Mutations in a minibinder against the Piwi-like protein 1 PAZ domain

The target was the PAZ domain of Piwi-like protein 1 from Danio rerio.

Target sequence: TVLDFMYSLRQQCGDQRFPEACTKELVGLIILTKYNNKTYRIDDIAWDHTPNNTFKKGDTEISFKNYFKSQYGLDITDGNQVLLVSHVKRLGPSGRPPPGPAMLVPEFCYLTG

Starting binder sequence: GRLLLSRAEIERIAKEAYDERQMGYQIEYKKKNGPGASHDEAMREFDAEMREWYDYLLRNYLQ

Predicted structure:
């Protein structure tokens, strides 16, 4: 998984150098998500966000972990992983992108190249 | 050449985009507008932009 790669990279580089190394190795890559079988380009790493972070959905506050389980039926097992950011692809050749980035969970992402 | 899609396909595409982008939009909105930006405001803006994007899909891709 992308998560396995990130932890291996941290072990090689140490904590101080890991963020720069992680950015260099991951940003720009195309990955495949297991839960919806889609490809995304990684555009950024959200160093300040994990699956334990919450957001409001309607009248309730829900963690990304719980939201992800409700959406895909999958349990995120590593609450400390950082999330990945992918900005939108066009719908068709002249399509207009949807608002906002997709947030990706490295635990369920696979490198395609 | 323009793809033509059924209404059901457009709805599925919009729902998938909504589900995967809701948190990301709110994160970016709060970064842009400061820590005082309300959750309700971020959610309202996302919903409004997604509705406009859904209308765009209907205008341009509905068979």

All structures and effects described here were computed, with each outcome judged from a predicted complex rather than measured in an experiment.

The first variant introduced G1I and K15T into the starting binder, which served as the template. G1, in the N-terminal loop, had no consistent contact with the target, and K15, in helix 1, only grazed target Q71. Predicted affinity was essentially unchanged, and neither mutation was kept. I1 brushed target S94, while T15 made no lasting contact. Elsewhere, gains such as a salt bridge from binder D19 to target K57 came with losses such as the packing of binder M23 against target F55. Both mutated positions appeared peripheral to the interface.

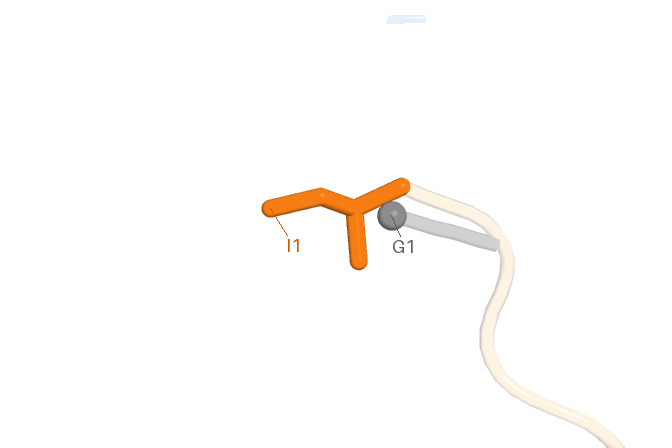
G1I, with the old binder overlaid on the new pose, the old side chain in gray and the new in orange; target residues, blue in the close-ups, are too distant to appear here. In every panel, a dashed line is a polar contact in that particular model; only those that persist from model to model count as bonds in the text.

R21W replaced a helix 1 arginine that lay against target P98, P101 and A102 and hydrogen-bonded to the backbone of target G100. This variant was predicted to bind far more weakly and was set aside. It could not be placed reliably on the target, so no new contacts could be assigned. A rigid indole probably could not reproduce the way arginine runs along this proline-rich loop while presenting a polar tip to its backbone.

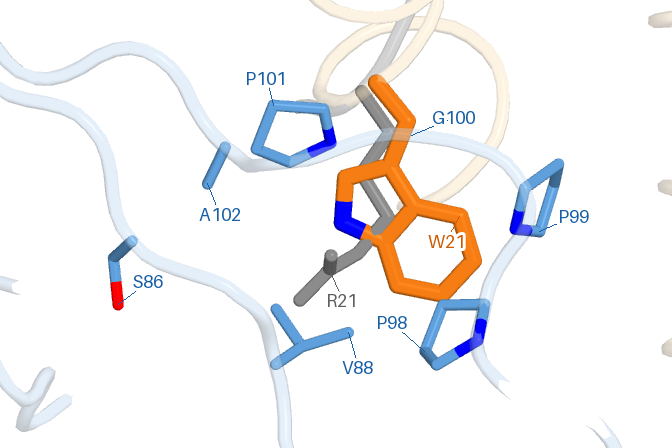
R21W, shown with target S86, V88 and the loop from P98 to A102.

M43E and W53I were made together in helix 2. M43 had rested on target G58, while W53 had packed along target R96 through P99 and hydrogen-bonded to the backbone of R96 and P97. The pair was expected to reduce affinity, and the template was retained. No dependable binding mode emerged. Loss of the broad aromatic surface, a new charge in place of methionine, or both could have been responsible.

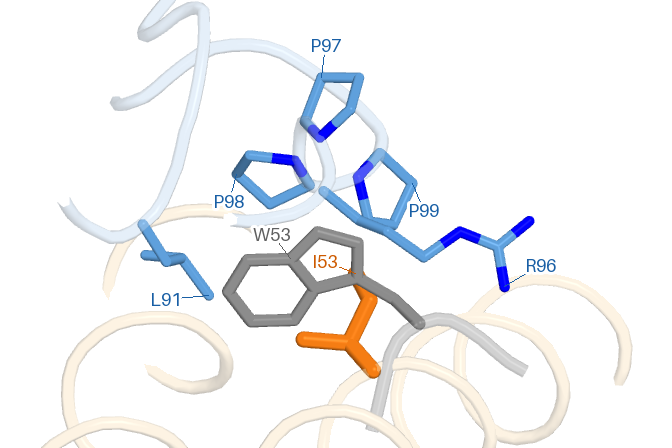
W53I, shown with target L91 and R96 to P99.

L57F enlarged a helix 2 leucine that contacted target L91. The mutation left predicted binding about where it had been and was not carried forward. F57 had no persistent target contact, and several hydrogen bonds were exchanged elsewhere. Since the contact with L91 disappeared at little apparent cost, position 57 probably contributed little.

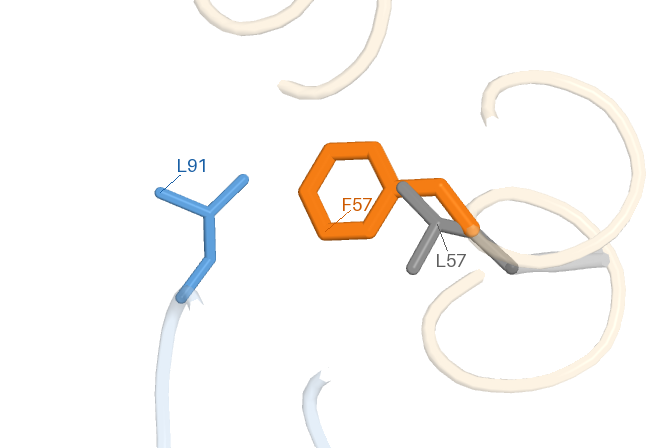
L57F, shown with target L91.

The next variant combined L5F with W53Y. L5, in the N-terminal loop, lightly touched target L91, and W53 made the packing contacts and backbone hydrogen bonds described above. No appreciable change in affinity was predicted, so the template stood. F5 remained at the fringe of L91. Y53 still covered target P97, P98 and P99, although it lost the hydrogen bonds and the contact with R96. Aromatic faces stack well on proline rings, and the result suggested that this stacking mattered more than the hydrogen bonds, although W53Y was not tested alone.

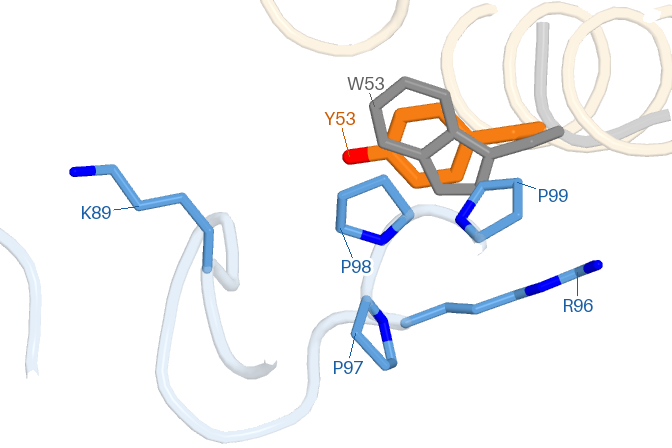
W53Y, shown with target K89 and R96 to P99.

K31R altered a lysine late in helix 1 that scarcely reached target D48. The variant was predicted to bind more tightly and became the template. R31 formed a salt bridge with D48, and binder M23 and I27 both gained packing against target M103. Because the charge was unchanged, the benefit likely came from geometry: arginine reaches slightly farther than lysine, and its flat guanidinium group pairs well with a carboxylate.

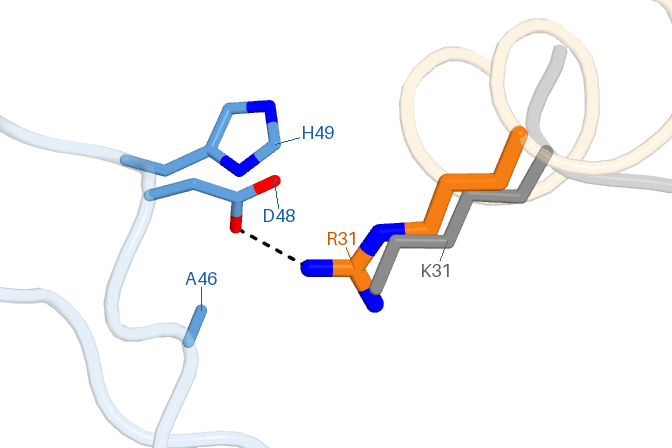
K31R, shown with target A46, D48 and H49.

R21W was then tested on the template carrying R31. Here R21 hydrogen-bonded to the backbone of target H87 and G100 and lay against P98, G100, P101 and A102. A large reduction in affinity was predicted, and the mutation was discarded. Once again the complex had no well-defined arrangement. The salt bridge at position 31 apparently could not make up for losing an arginine that linked two stretches of target backbone.

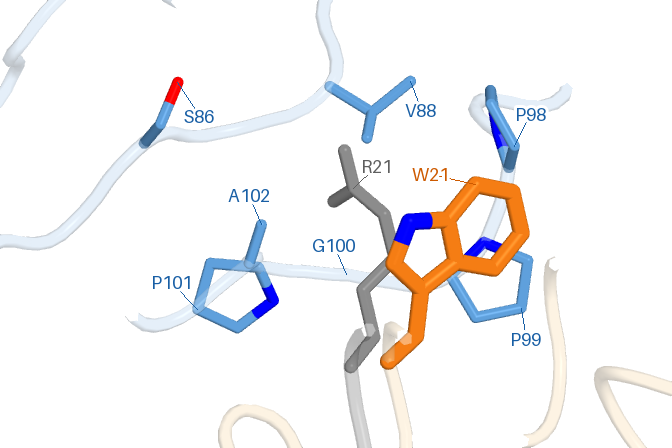
R21W in the binder carrying R31, shown with target S86, V88 and P98 to A102.

W53I was next made alone, replacing the tryptophan that still packed along target R96 through P99 and hydrogen-bonded to that loop's backbone. It was expected to reduce affinity sharply and was not kept. The binder's position on the target became uncertain. Taken with the tolerated tyrosine, this suggested that position 53 needed a broad aromatic face against the prolines, which the shorter, branched isoleucine could not supply despite being hydrophobic.

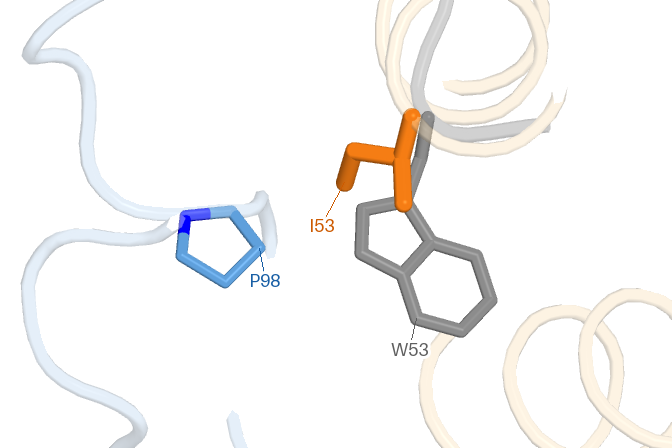
W53I, with the old binder overlaid on the new pose, shown with target P98.

Another variant paired R21W with Q26W, both in helix 1. R21 linked the backbone of target H87 and G100, while Q26 leaned on target K56 and hydrogen-bonded to its backbone. The double mutant was predicted to bind more weakly, leaving the template in place. The binder shifted, with W21 against target V88 and P98 through A102, and W26 against target F55. Neither tryptophan retained the backbone hydrogen bonds, and binder M23 lost its contacts with target L83 and M103. Tryptophan could thus be accommodated at position 21 in this variant, but the new packing seemingly did not repay what was lost.

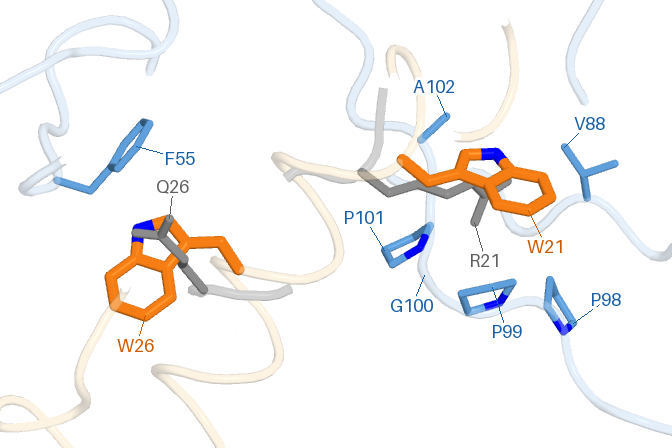
R21W and Q26W, shown with target F55, V88 and P98 to A102.

Y25F and H39S changed one residue in each helix. Y25, in helix 1, sat against target P99 and G100, and H39, in helix 2, against target K56. Together they were expected to enhance affinity, and both entered the template. F25 preserved the tyrosine's contacts, suggesting that the hydroxyl was dispensable. S39 stayed against K56 and added a hydrogen bond to target E61, whose carboxylate is a good acceptor for a serine hydroxyl. Binder E20 also gained a salt bridge with target K38 and a main-chain hydrogen bond with target M103. The added polar contacts offered a plausible explanation, but the gain could not be assigned to either mutation alone.

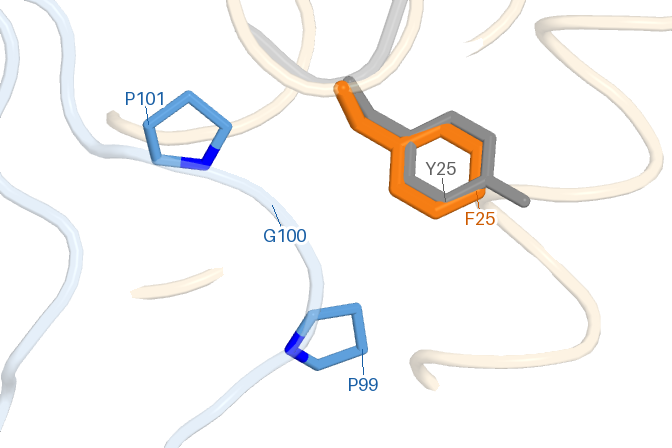
Y25F, shown with target P99, G100 and P101.

R31Y and S39Q were then introduced together. R31 formed the salt bridge with target D48, and S39 touched target K56 and hydrogen-bonded to E61. Weaker binding was predicted, so R31 and S39 were retained. Y31 offered D48 only a neutral hydrogen bond, whereas Q39 reproduced the serine's contacts. Loss of the charge pair was a likely cause, but the mutations were not separated, and binder E20 and M43 also lost their respective interactions with target K38 and K56.

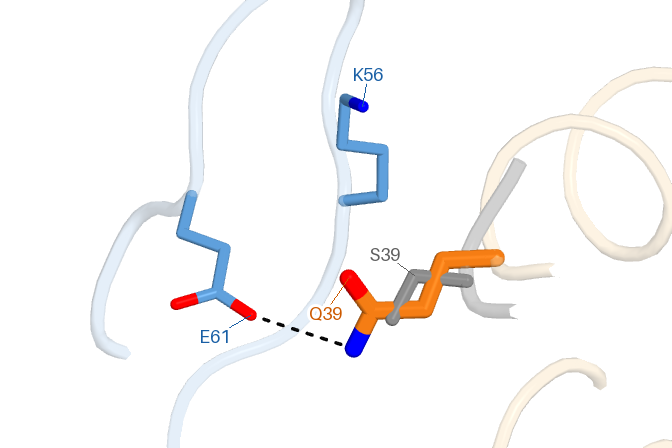
S39Q, shown with target K56 and E61.

E20S shortened a helix 1 glutamate that paired with target K38, hydrogen-bonded to Y40, packed against Y40 and A102, and shared a main-chain hydrogen bond with M103. The variant was predicted to bind about as tightly as the template and was not adopted. S20 made only glancing contacts, while binder E16 traded its salt bridge with K38 for a hydrogen bond to Y40. That exchange may have compensated in part, but the contacts did not fully explain the tolerance.

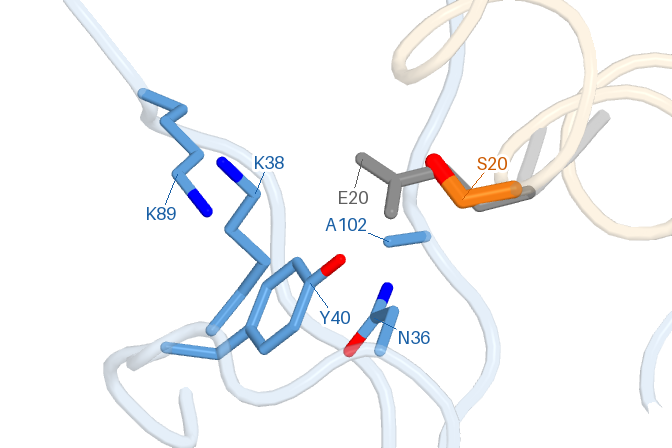
E20S, shown with target N36, K38, Y40, K89 and A102.

Q22H replaced a helix 1 glutamine that rested on target F55 and hydrogen-bonded to target Y67. It was expected, with some doubt, to reduce affinity and was not retained. H22 packed against both aromatic residues but lacked the hydrogen bond, and nearby binder D19 lost its hydrogen bonds to target Y67 and Q71, although other contacts formed. The less flexible imidazole may have been unable to match the geometry of the glutamine amide.

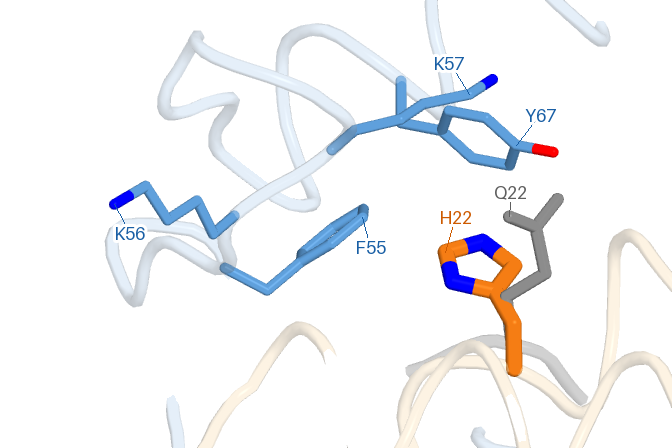
Q22H, shown with target F55, K56, K57 and Y67.

R2P changed an arginine in the N-terminal loop that had no regular partner on the target. This variant was predicted to bind slightly more tightly and became the template. P2 likewise made no sustained contact, but binder I13 now packed against target L91. Proline may have restricted the loop's motion, though the contacts gave no direct explanation for the small gain.

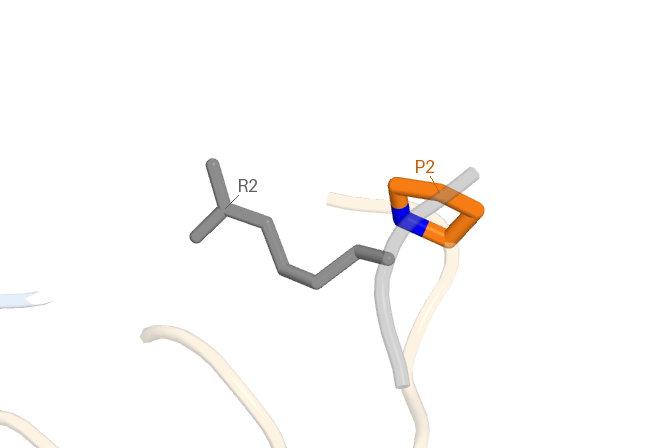
R2P, with no target residue near enough to be drawn.

The best design overall carried R2P, Y25F, K31R and H39S. It was predicted to bind far more tightly than the starting binder, and its interface was modelled with moderate confidence.

Final binder sequence: GPLLLSRAEIERIAKEAYDERQMGFQIEYKRKNGPGASSDEAMREFDAEMREWYDYLLRNYLQ

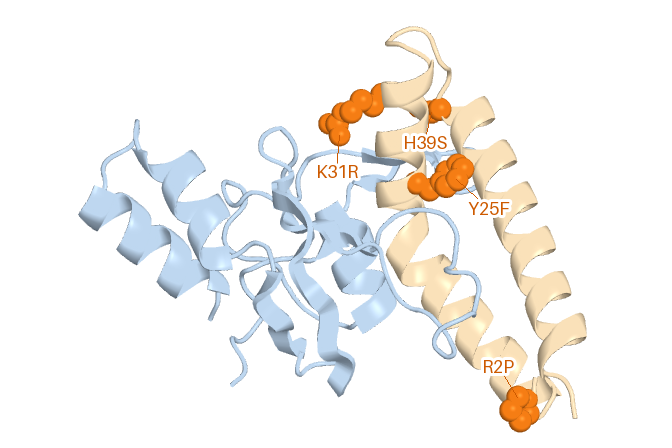
The final complex, with the target in pale blue, the binder in pale orange and the side chains that differ from the start as orange spheres.

Overall, the predictions favored a binder that held the target's proline-rich loop, R96 to A102, through an arginine at position 21 that hydrogen-bonded to the backbone and an aromatic residue at position 53 that covered the prolines. They also favored arginine at position 31 opposite target D48, the combination of F25 on the loop with S39 beside target E61, and, less certainly, glutamine at position 22 next to target Y67. Binder M23 supplied hydrophobic packing against target F55, F64, L83 and M103, but was never varied. Proline at position 2 offered a slight, apparently indirect advantage, and positions 1, 5, 15, 20 and 57 tolerated the mutations tried. The predictions argued most strongly against tryptophan at position 21 and isoleucine at position 53, and also against combining R31Y with S39Q.